The target is a bacterial DNA polymerase beta domain protein region.

Target sequence: MQSTDKLLKTLQDFKQKHAQEYGLLEIGLFGSVARGELKESSDVDVVIRIERPDLFLLAGLKSELEEVLQCPVDIVTYRENMNPFLKRRIDKEALYA

Starting minibinder sequence: DEELARKIKEELIRNGVDEENAEDIGNMAVRLANMGGLTKEEKVRLLVRHAKFLGMDPKFYPAIVRIFRRVLNAQ

This is the structural model for those sequences.
Amino acid sequence: MQSTDKLLKTLQDFKQKHAQEYGLLEIGLFGSVARGELKESSDVDVVIRIERPDLFLLAGLKSELEEVLQCPVDIVTYRENMNPFLKRRIDKEALYA
Amino acid sequence: DEELARKIKEELIRNGVDEENAEDIGNMAVRLANMGGLTKEEKVRLLVRHAKFLGMDPKFYPAIVRIFRRVLNAQ
């Protein structure tokens, strides 16, 4: 797995190229990768803000991120009414590109 | 199918899901129910994936699955 800094750089490049296509407003890392607890088999936790969330749009975004990052990716949209424990964890540790 | 989406939303609210999430899940459930080329199990998995993308508390997944399976079995 790439380092946290390299993953962030990759997300930054991805955002610049694809933000308009997806309506992507923000993208960041959270979880073990954001804490620097990298394991080769770990999924990369990604938080996004997106103008118009849609299951199939997000499934496509997940697939493209997995190709670009070369690892499994878990995506969650950042929303006021999301799981409050998850929201608090993201608020504390997320690293935005 | 606005009536079906509303019924799903109302039942999710009765199971403790907030109105905005319940509406979103209800609308996606109807959209999936109307898709061809997918098995009932695939549709259920996709609706749960949608709930996961929304960042919903996993405690609601059993209700989402139960309600949606009932809808699919009624088709």

The structures and binding effects described here come from a prediction model, so they are presumably reasonable guesses, but none has been measured.

## Design 1: Leu46 to Val

Swapping Leu46 to Val in the binder's third helix gives a large predicted loss. Both side chains touch the target's Leu55, but valine is a carbon shorter and branches next to the backbone. With it in place, the binder's Arg49 loses contact with Leu55, and the binder's Phe53 comes away from the target's Leu55 and Ala59. Leucine's reach probably helps seat this whole group of side chains. The starting design remains the running best.

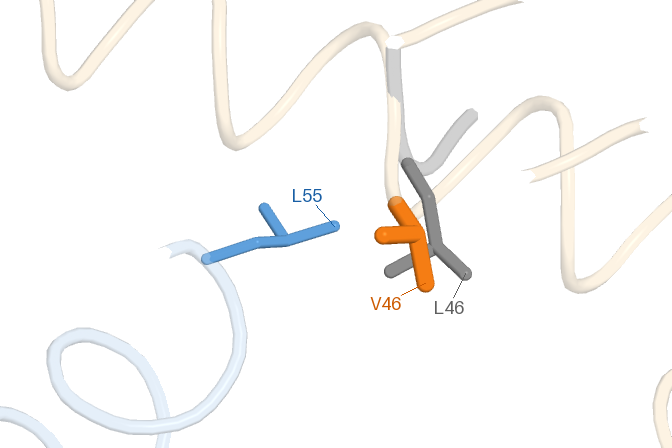
Leu46 to Val beside the target's Leu55, with the old side chain in gray, the new one in orange and the target residue in blue. Each close-up shows one of several predicted models, with close polar atoms joined by dashes; a bond that most other predictions lack is treated as absent in the text.

## Design 2: Glu2 to Lys

Changing Glu2 to Lys, in the binder's first helix, leaves predicted binding about the same. The swap reverses a charge, but neither side chain makes a lasting contact with the target, so there is apparently no partner to attract or repel. Glu2 stays.

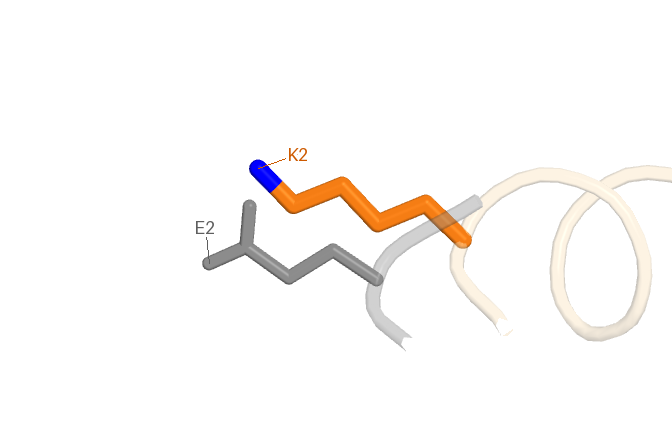
Glu2 to Lys, with no target residue near enough to be drawn.

## Design 3: Lys7 to Arg

The predicted effect of swapping the binder's Lys7 to Arg is neutral. This position also lies in the first helix, and neither residue engages the target steadily. Arginine keeps the positive charge and offers more hydrogen bond donors, which seem to have no use here. The swap is not kept.

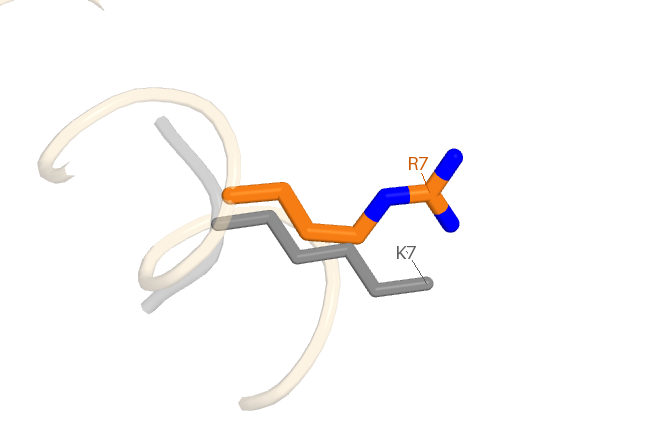
Lys7 to Arg, at a site with no target residue within drawing range.

## Design 4: Lys52 to Ile

Replacing Lys52 with Ile in the binder's third helix brings no clear predicted gain or loss. Lysine forms a salt bridge with Asp74, on a strand of the target. Isoleucine cannot make that bridge and only grazes the target's Ile75 and Val76. A salt bridge can look important yet add little, since its charged groups are also well satisfied by water, and that may be the case here. The running best keeps Lys52.

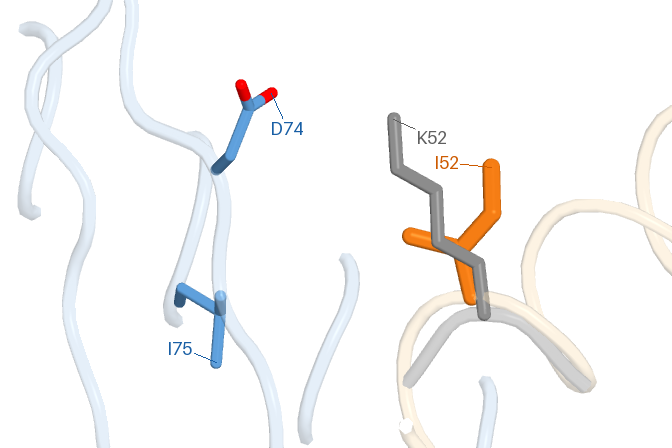
Lys52 to Ile, shown with the target's Asp74 and Ile75.

## Design 5: Met28 to Arg

With Met28 swapped to Arg in the binder's second helix, the predicted effect is strongly negative. Methionine lays a flexible, nonpolar chain against the target's Leu55. The arginine variant cannot be placed reliably on the target, so its contacts are unknown. A plausible explanation is that a charged group is costly to bury against a leucine, which offers nothing to replace the water it sheds. Met28 is retained.

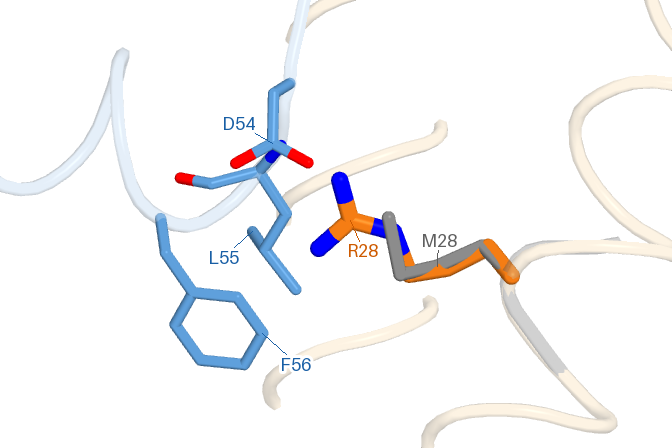
Met28 to Arg, overlaid on the earlier design's pose near the target's Asp54, Leu55 and Phe56.

## Design 6: Phe53 to Val

A large predicted loss follows the swap of Phe53 to Val in the binder's third helix. The phenylalanine ring rests against Leu55, Leu58 and Ala59 on a target helix and Ile75 on the nearby strand. Valine gives up all of this packing, and the binder's Arg49 also loses touch with the target's Leu55.

The backbone at position 53 still hydrogen bonds to the target's Thr77, which suggests that the damage comes from leaving a hydrophobic pocket unfilled. The running best is unchanged.

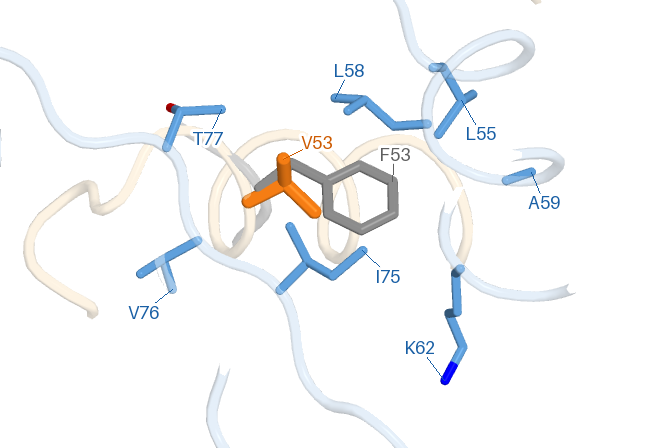
Phe53 to Val among the target's Leu55, Leu58, Ala59, Lys62, Ile75, Val76 and Thr77.

## Design 7: Phe53 to Trp

Swapping the binder's Phe53 to Trp gives a predicted gain. Tryptophan keeps the packing against the target's Leu55, Leu58, Ala59 and Ile75, along with the backbone hydrogen bonds to Thr77, and its larger ring system also reaches the target's Lys62. Nearby, the binder's His50 now touches the target's Asp54, and the binder's Leu54 meets the target's Pro53.

Valine, phenylalanine and tryptophan fare progressively better, so this pocket appears to reward a large aromatic side chain that fills it. The design with Trp53 becomes the running best.

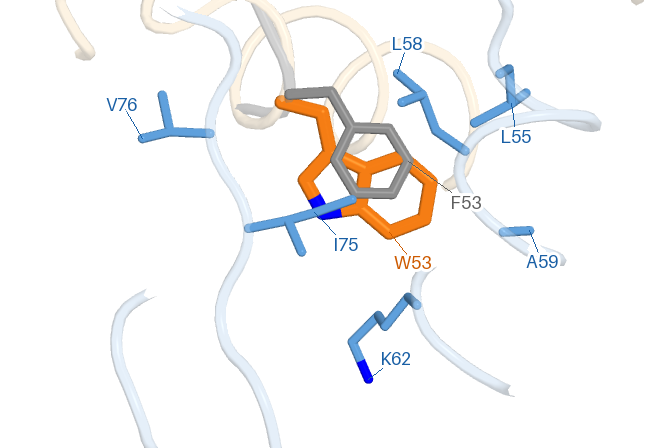
Phe53 to Trp, surrounded by the target's Leu55, Leu58, Ala59, Lys62, Ile75 and Val76.

## Design 8: His50 to Trp

The predicted effect of changing His50 to Trp, one helical turn before Trp53 in the binder, is positive. Histidine lies against the target's Asp54 and Leu55. Tryptophan holds both contacts and extends to the target's Pro53, which the binder's Leu54 no longer touches.

Proline rings sit well against aromatic faces, and the broader, less polar indole probably covers this stretch of loop and helix better than histidine can. The new running best carries both Trp50 and Trp53.

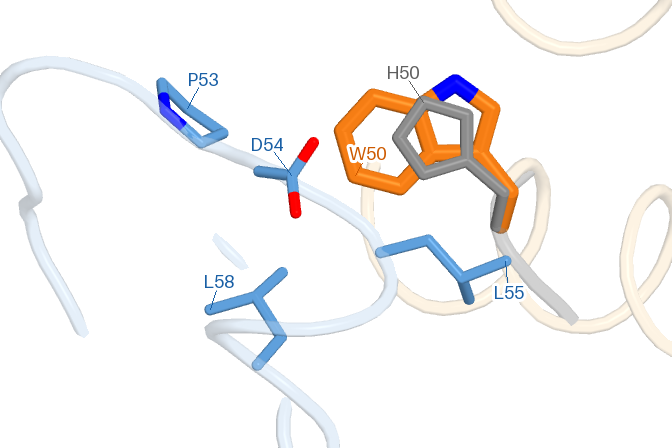
His50 to Trp, next to the target's Pro53, Asp54, Leu55 and Leu58.

## Design 9: Asp57 to Asn

Swapping Asp57 to Asn, in the loop after the binder's third helix, makes little difference to predicted binding. The two side chains have nearly the same shape, and each rests against Asn83 in a target loop. The negative charge therefore seems unnecessary for this contact. Asp57 stays in the running best.

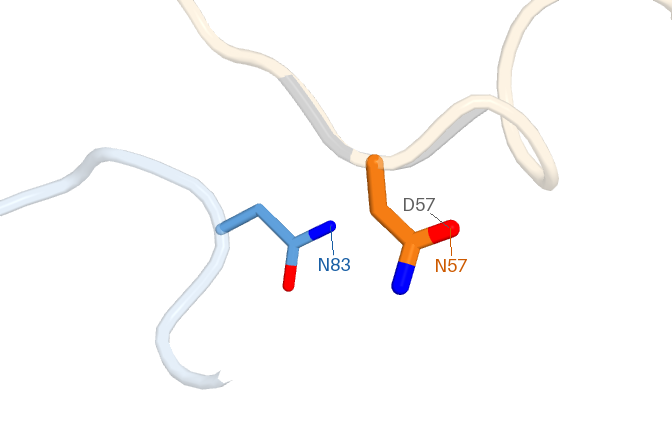
Asp57 to Asn alongside the target's Asn83.

## Design 10: Leu54 to Tyr

Changing Leu54 to Tyr at the end of the binder's third helix results in a predicted loss. Like leucine, tyrosine lies against the target's Arg79 and hydrogen bonds to it through the backbone. What disappears is a salt bridge that the running best makes between the binder's Asp24 and that same arginine. The bulkier ring may shift Arg79 away from its charged partner. Leu54 is kept.

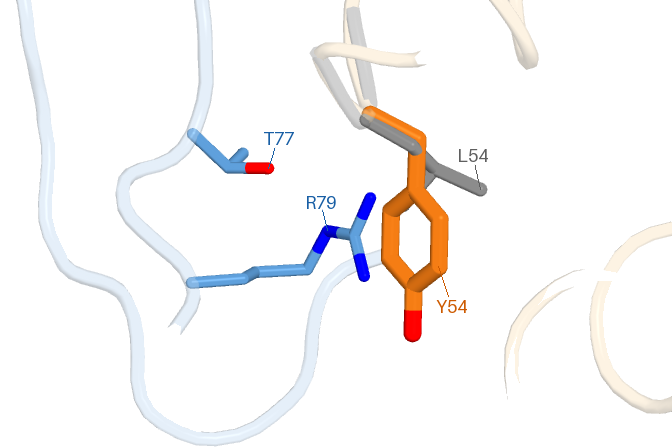
Leu54 to Tyr, with the target's Thr77 and Arg79.

## Design 11: Phe68 to Ile

Predicted binding holds roughly level when Phe68 is swapped to Ile in the binder's fourth helix. Neither residue has a persistent contact with the target. Elsewhere, the binder's Leu32 settles against the target's Phe56, perhaps through a small adjustment of the helices, but this added contact brings no evident benefit. The running best keeps Phe68.

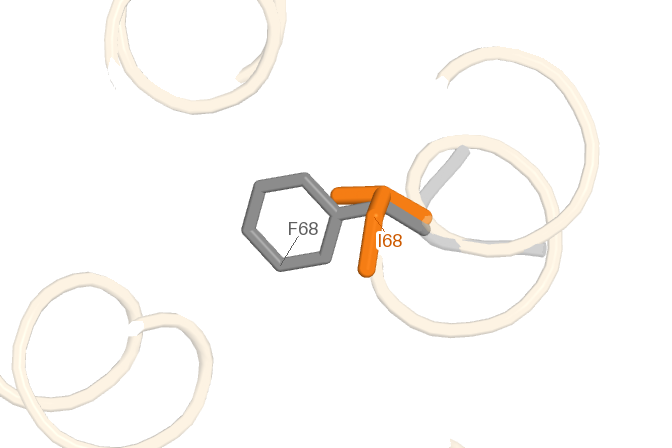
Phe68 to Ile, too far from the target for any of its residues to be drawn.

## Design 12: Pro58 to Ala

Replacing Pro58 with Ala at the start of the binder's fourth helix has a negligible predicted effect. Proline only brushes the target's Asn83, and alanine makes no steady contact. Neither that light touch nor proline's rigid backbone appears to matter much to the interface. The swap is set aside.

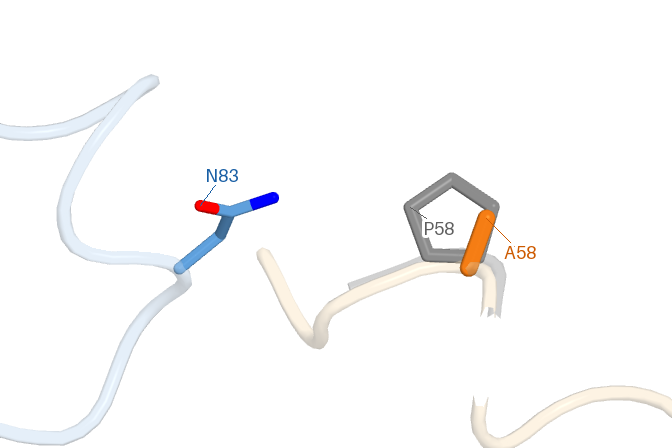
Pro58 to Ala near the target's Asn83.

## Design 13: Lys52 to Arg

Swapping the binder's Lys52 to Arg produces neither a predicted gain nor a predicted loss. Arginine preserves the salt bridge to the target's Asp74, using a broader charged group. Since isoleucine was tolerated without any bridge, it makes sense that changing the form of the charge does little. Lys52 remains.

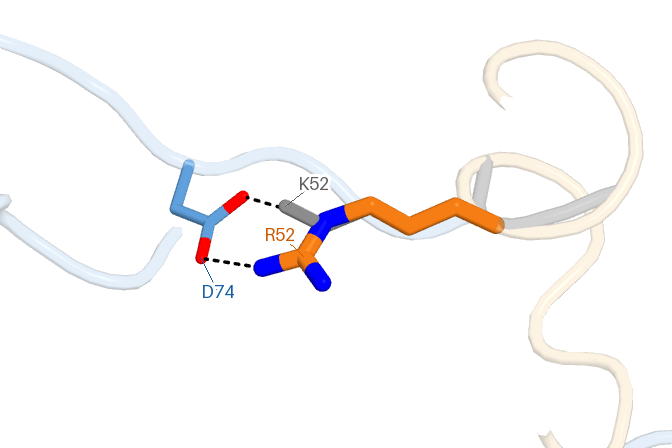
Lys52 to Arg, shown with the target's Asp74.

## Design 14: Met28 to Val

For Met28 to Val in the binder's second helix, the predicted effect is negative. Valine still touches the target's Leu55, but the binder's Leu46 no longer does. Being nonpolar is apparently not enough, as a short, branched side chain may fail to organize the packing around Leu55. Together with the large predicted loss for arginine, this suggests that the position needs both length and hydrophobicity. Met28 stays.

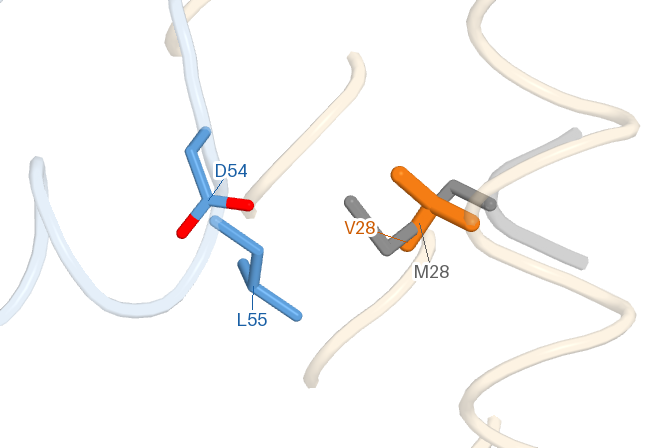
Met28 to Val beside the target's Asp54 and Leu55.

## Design 15: Leu54 to Val

Shortening the binder's Leu54 to Val brings a predicted loss. The packing and backbone hydrogen bond to the target's Arg79 survive, but the salt bridge from the binder's Asp24 to Arg79 is lost, just as it was with tyrosine.

A larger and a smaller side chain thus disturb the same interaction. Leucine may have the shape that holds the arginine in position for Asp24, and it remains in the running best.

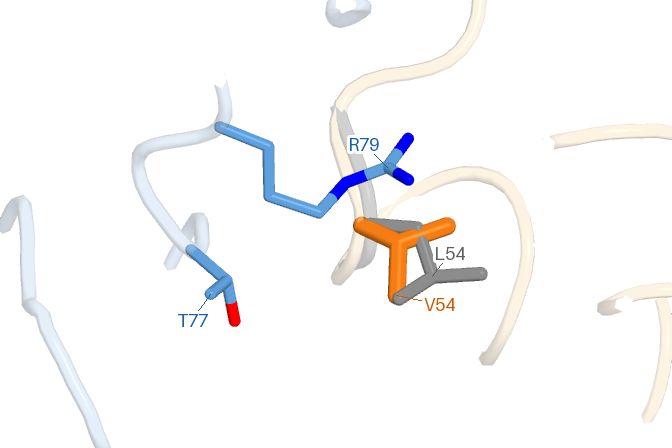
Leu54 to Val, close to the target's Thr77 and Arg79.

## Design 16: Leu32 to Lys

The swap of Leu32 to Lys in the binder's second helix carries a large predicted loss. In the running best, leucine only skims the target's Leu55 and Phe56. Lysine makes firmer contact with Leu55, but the binder's Arg31 loses its salt bridge to the target's Asp54, and the binder's Trp53 draws away from the target's Lys62.

A charge beside this hydrophobic patch probably unsettles the surrounding fit, and leucine may also support the binder's own fold. A residue with little direct contact can still matter greatly. Leu32 is retained.

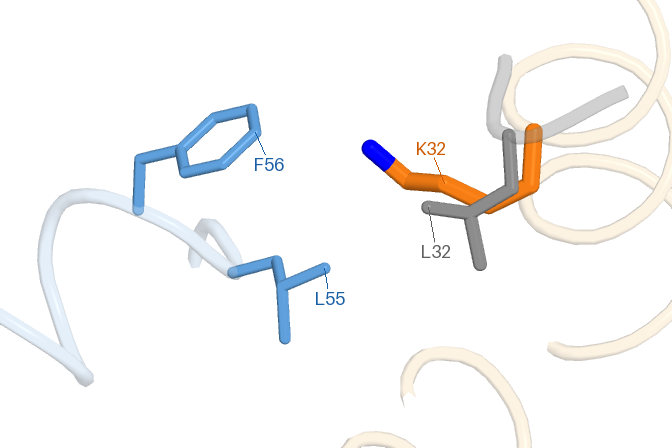
Leu32 to Lys, next to the target's Leu55 and Phe56.

## Design 17: Lys52 to Ser

With the binder's Lys52 swapped to Ser, predicted binding is essentially unchanged. Serine gives up the salt bridge to the target's Asp74 and makes only a glancing contact with the target's Val76. Charged, hydrophobic and small polar residues all fare alike here, so the bridge seems dispensable. The running best still has lysine.

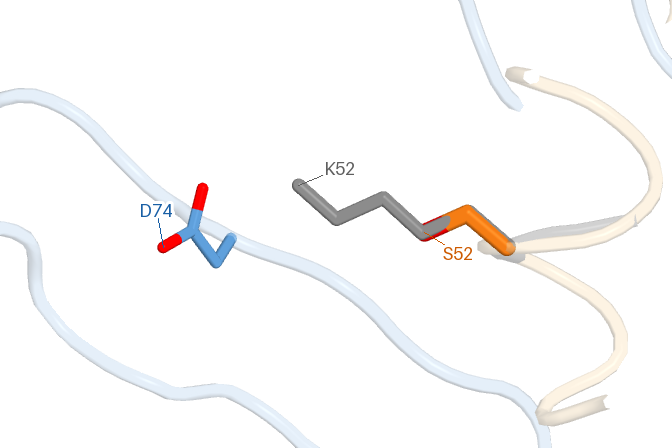
Lys52 to Ser, with the target's Asp74.

## Design 18: Glu20 to Asp

The predicted effect is neutral for Glu20 to Asp in the binder's second helix. Glutamate lies against the target's Asn81 in the running best, whereas the shorter aspartate hardly reaches it. The binder's Asp18 and Asn21 hydrogen bond to Asn81, which may be why this extra contact counts for little. Glu20 is kept.

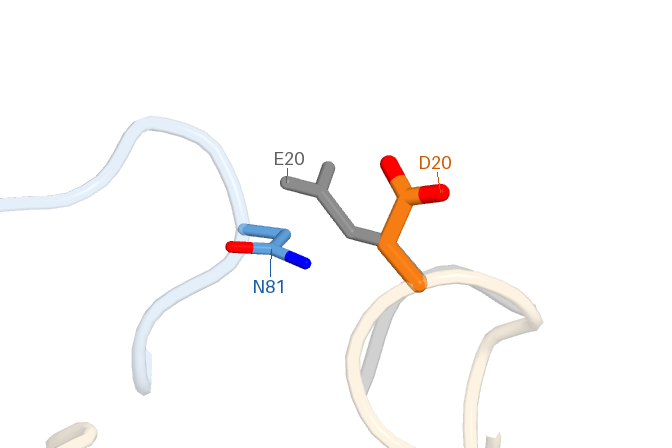
Glu20 to Asp near the target's Asn81.

## Design 19: Pro58 to Gln

Swapping the binder's Pro58 to Gln yields no appreciable predicted change. Proline's faint contact with the target's Asn83 disappears, and glutamine finds no stable partner on the target despite its length and polar tip. As with alanine, the position appears to lie outside the working interface. Pro58 stays.

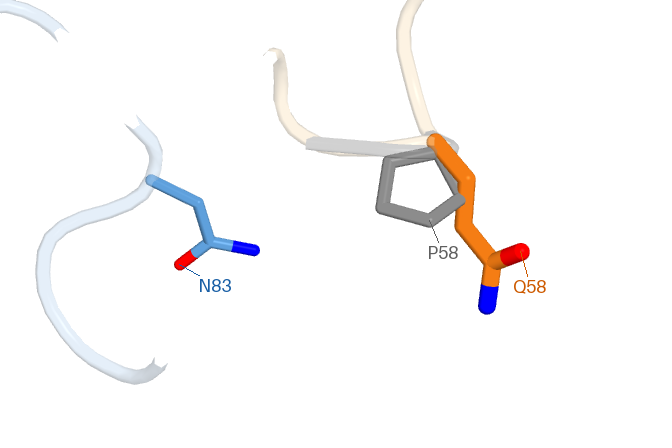
Pro58 to Gln, shown with the target's Asn83.

## What the target wants

The best design overall is Design 8, which differs from the start by Phe53 to Trp and His50 to Trp. Together they give a large predicted gain over the starting binder, with a confidently modelled interface.

Final sequence: DEELARKIKEELIRNGVDEENAEDIGNMAVRLANMGGLTKEEKVRLLVRWAKWLGMDPKFYPAIVRIFRRVLNAQ

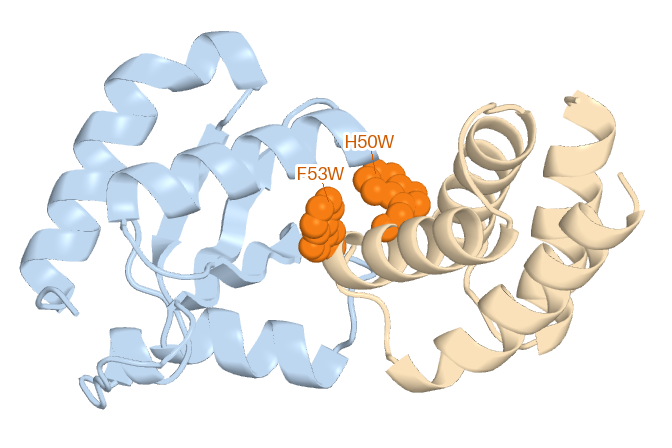
The whole final complex, with the target in pale blue, the binder in pale orange and the side chains that differ from the start as orange spheres.

The predictions favor close hydrophobic packing around the target's Leu55. Binder position 53 does best with a large aromatic residue, tryptophan, spanning the target's Leu55, Leu58, Ala59, Lys62 and Ile75. Another tryptophan at binder position 50 covers the target's Pro53, Asp54 and Leu55. The binder's Met28, Leu32 and Leu46 appear to support this patch, and are best kept long and nonpolar.

Beside the patch, the predictions favor leucine at binder position 54, where it accompanies the salt bridge from the binder's Asp24 to the target's Arg79. The modelled interface also includes hydrogen bonds from the binder's Asp18, Asn21 and backbone to the target's Thr77, Arg79, Asn81 and Asn83, though no swap tests these in isolation. Binder positions 2, 7, 20, 52, 57, 58 and 68 tolerate the swaps tried, without a predicted gain.

The predictions argue against positive charges at binder positions 28 and 32, against shrinking positions 28, 46, 53 or 54 to valine, and against a bulky tyrosine at position 54.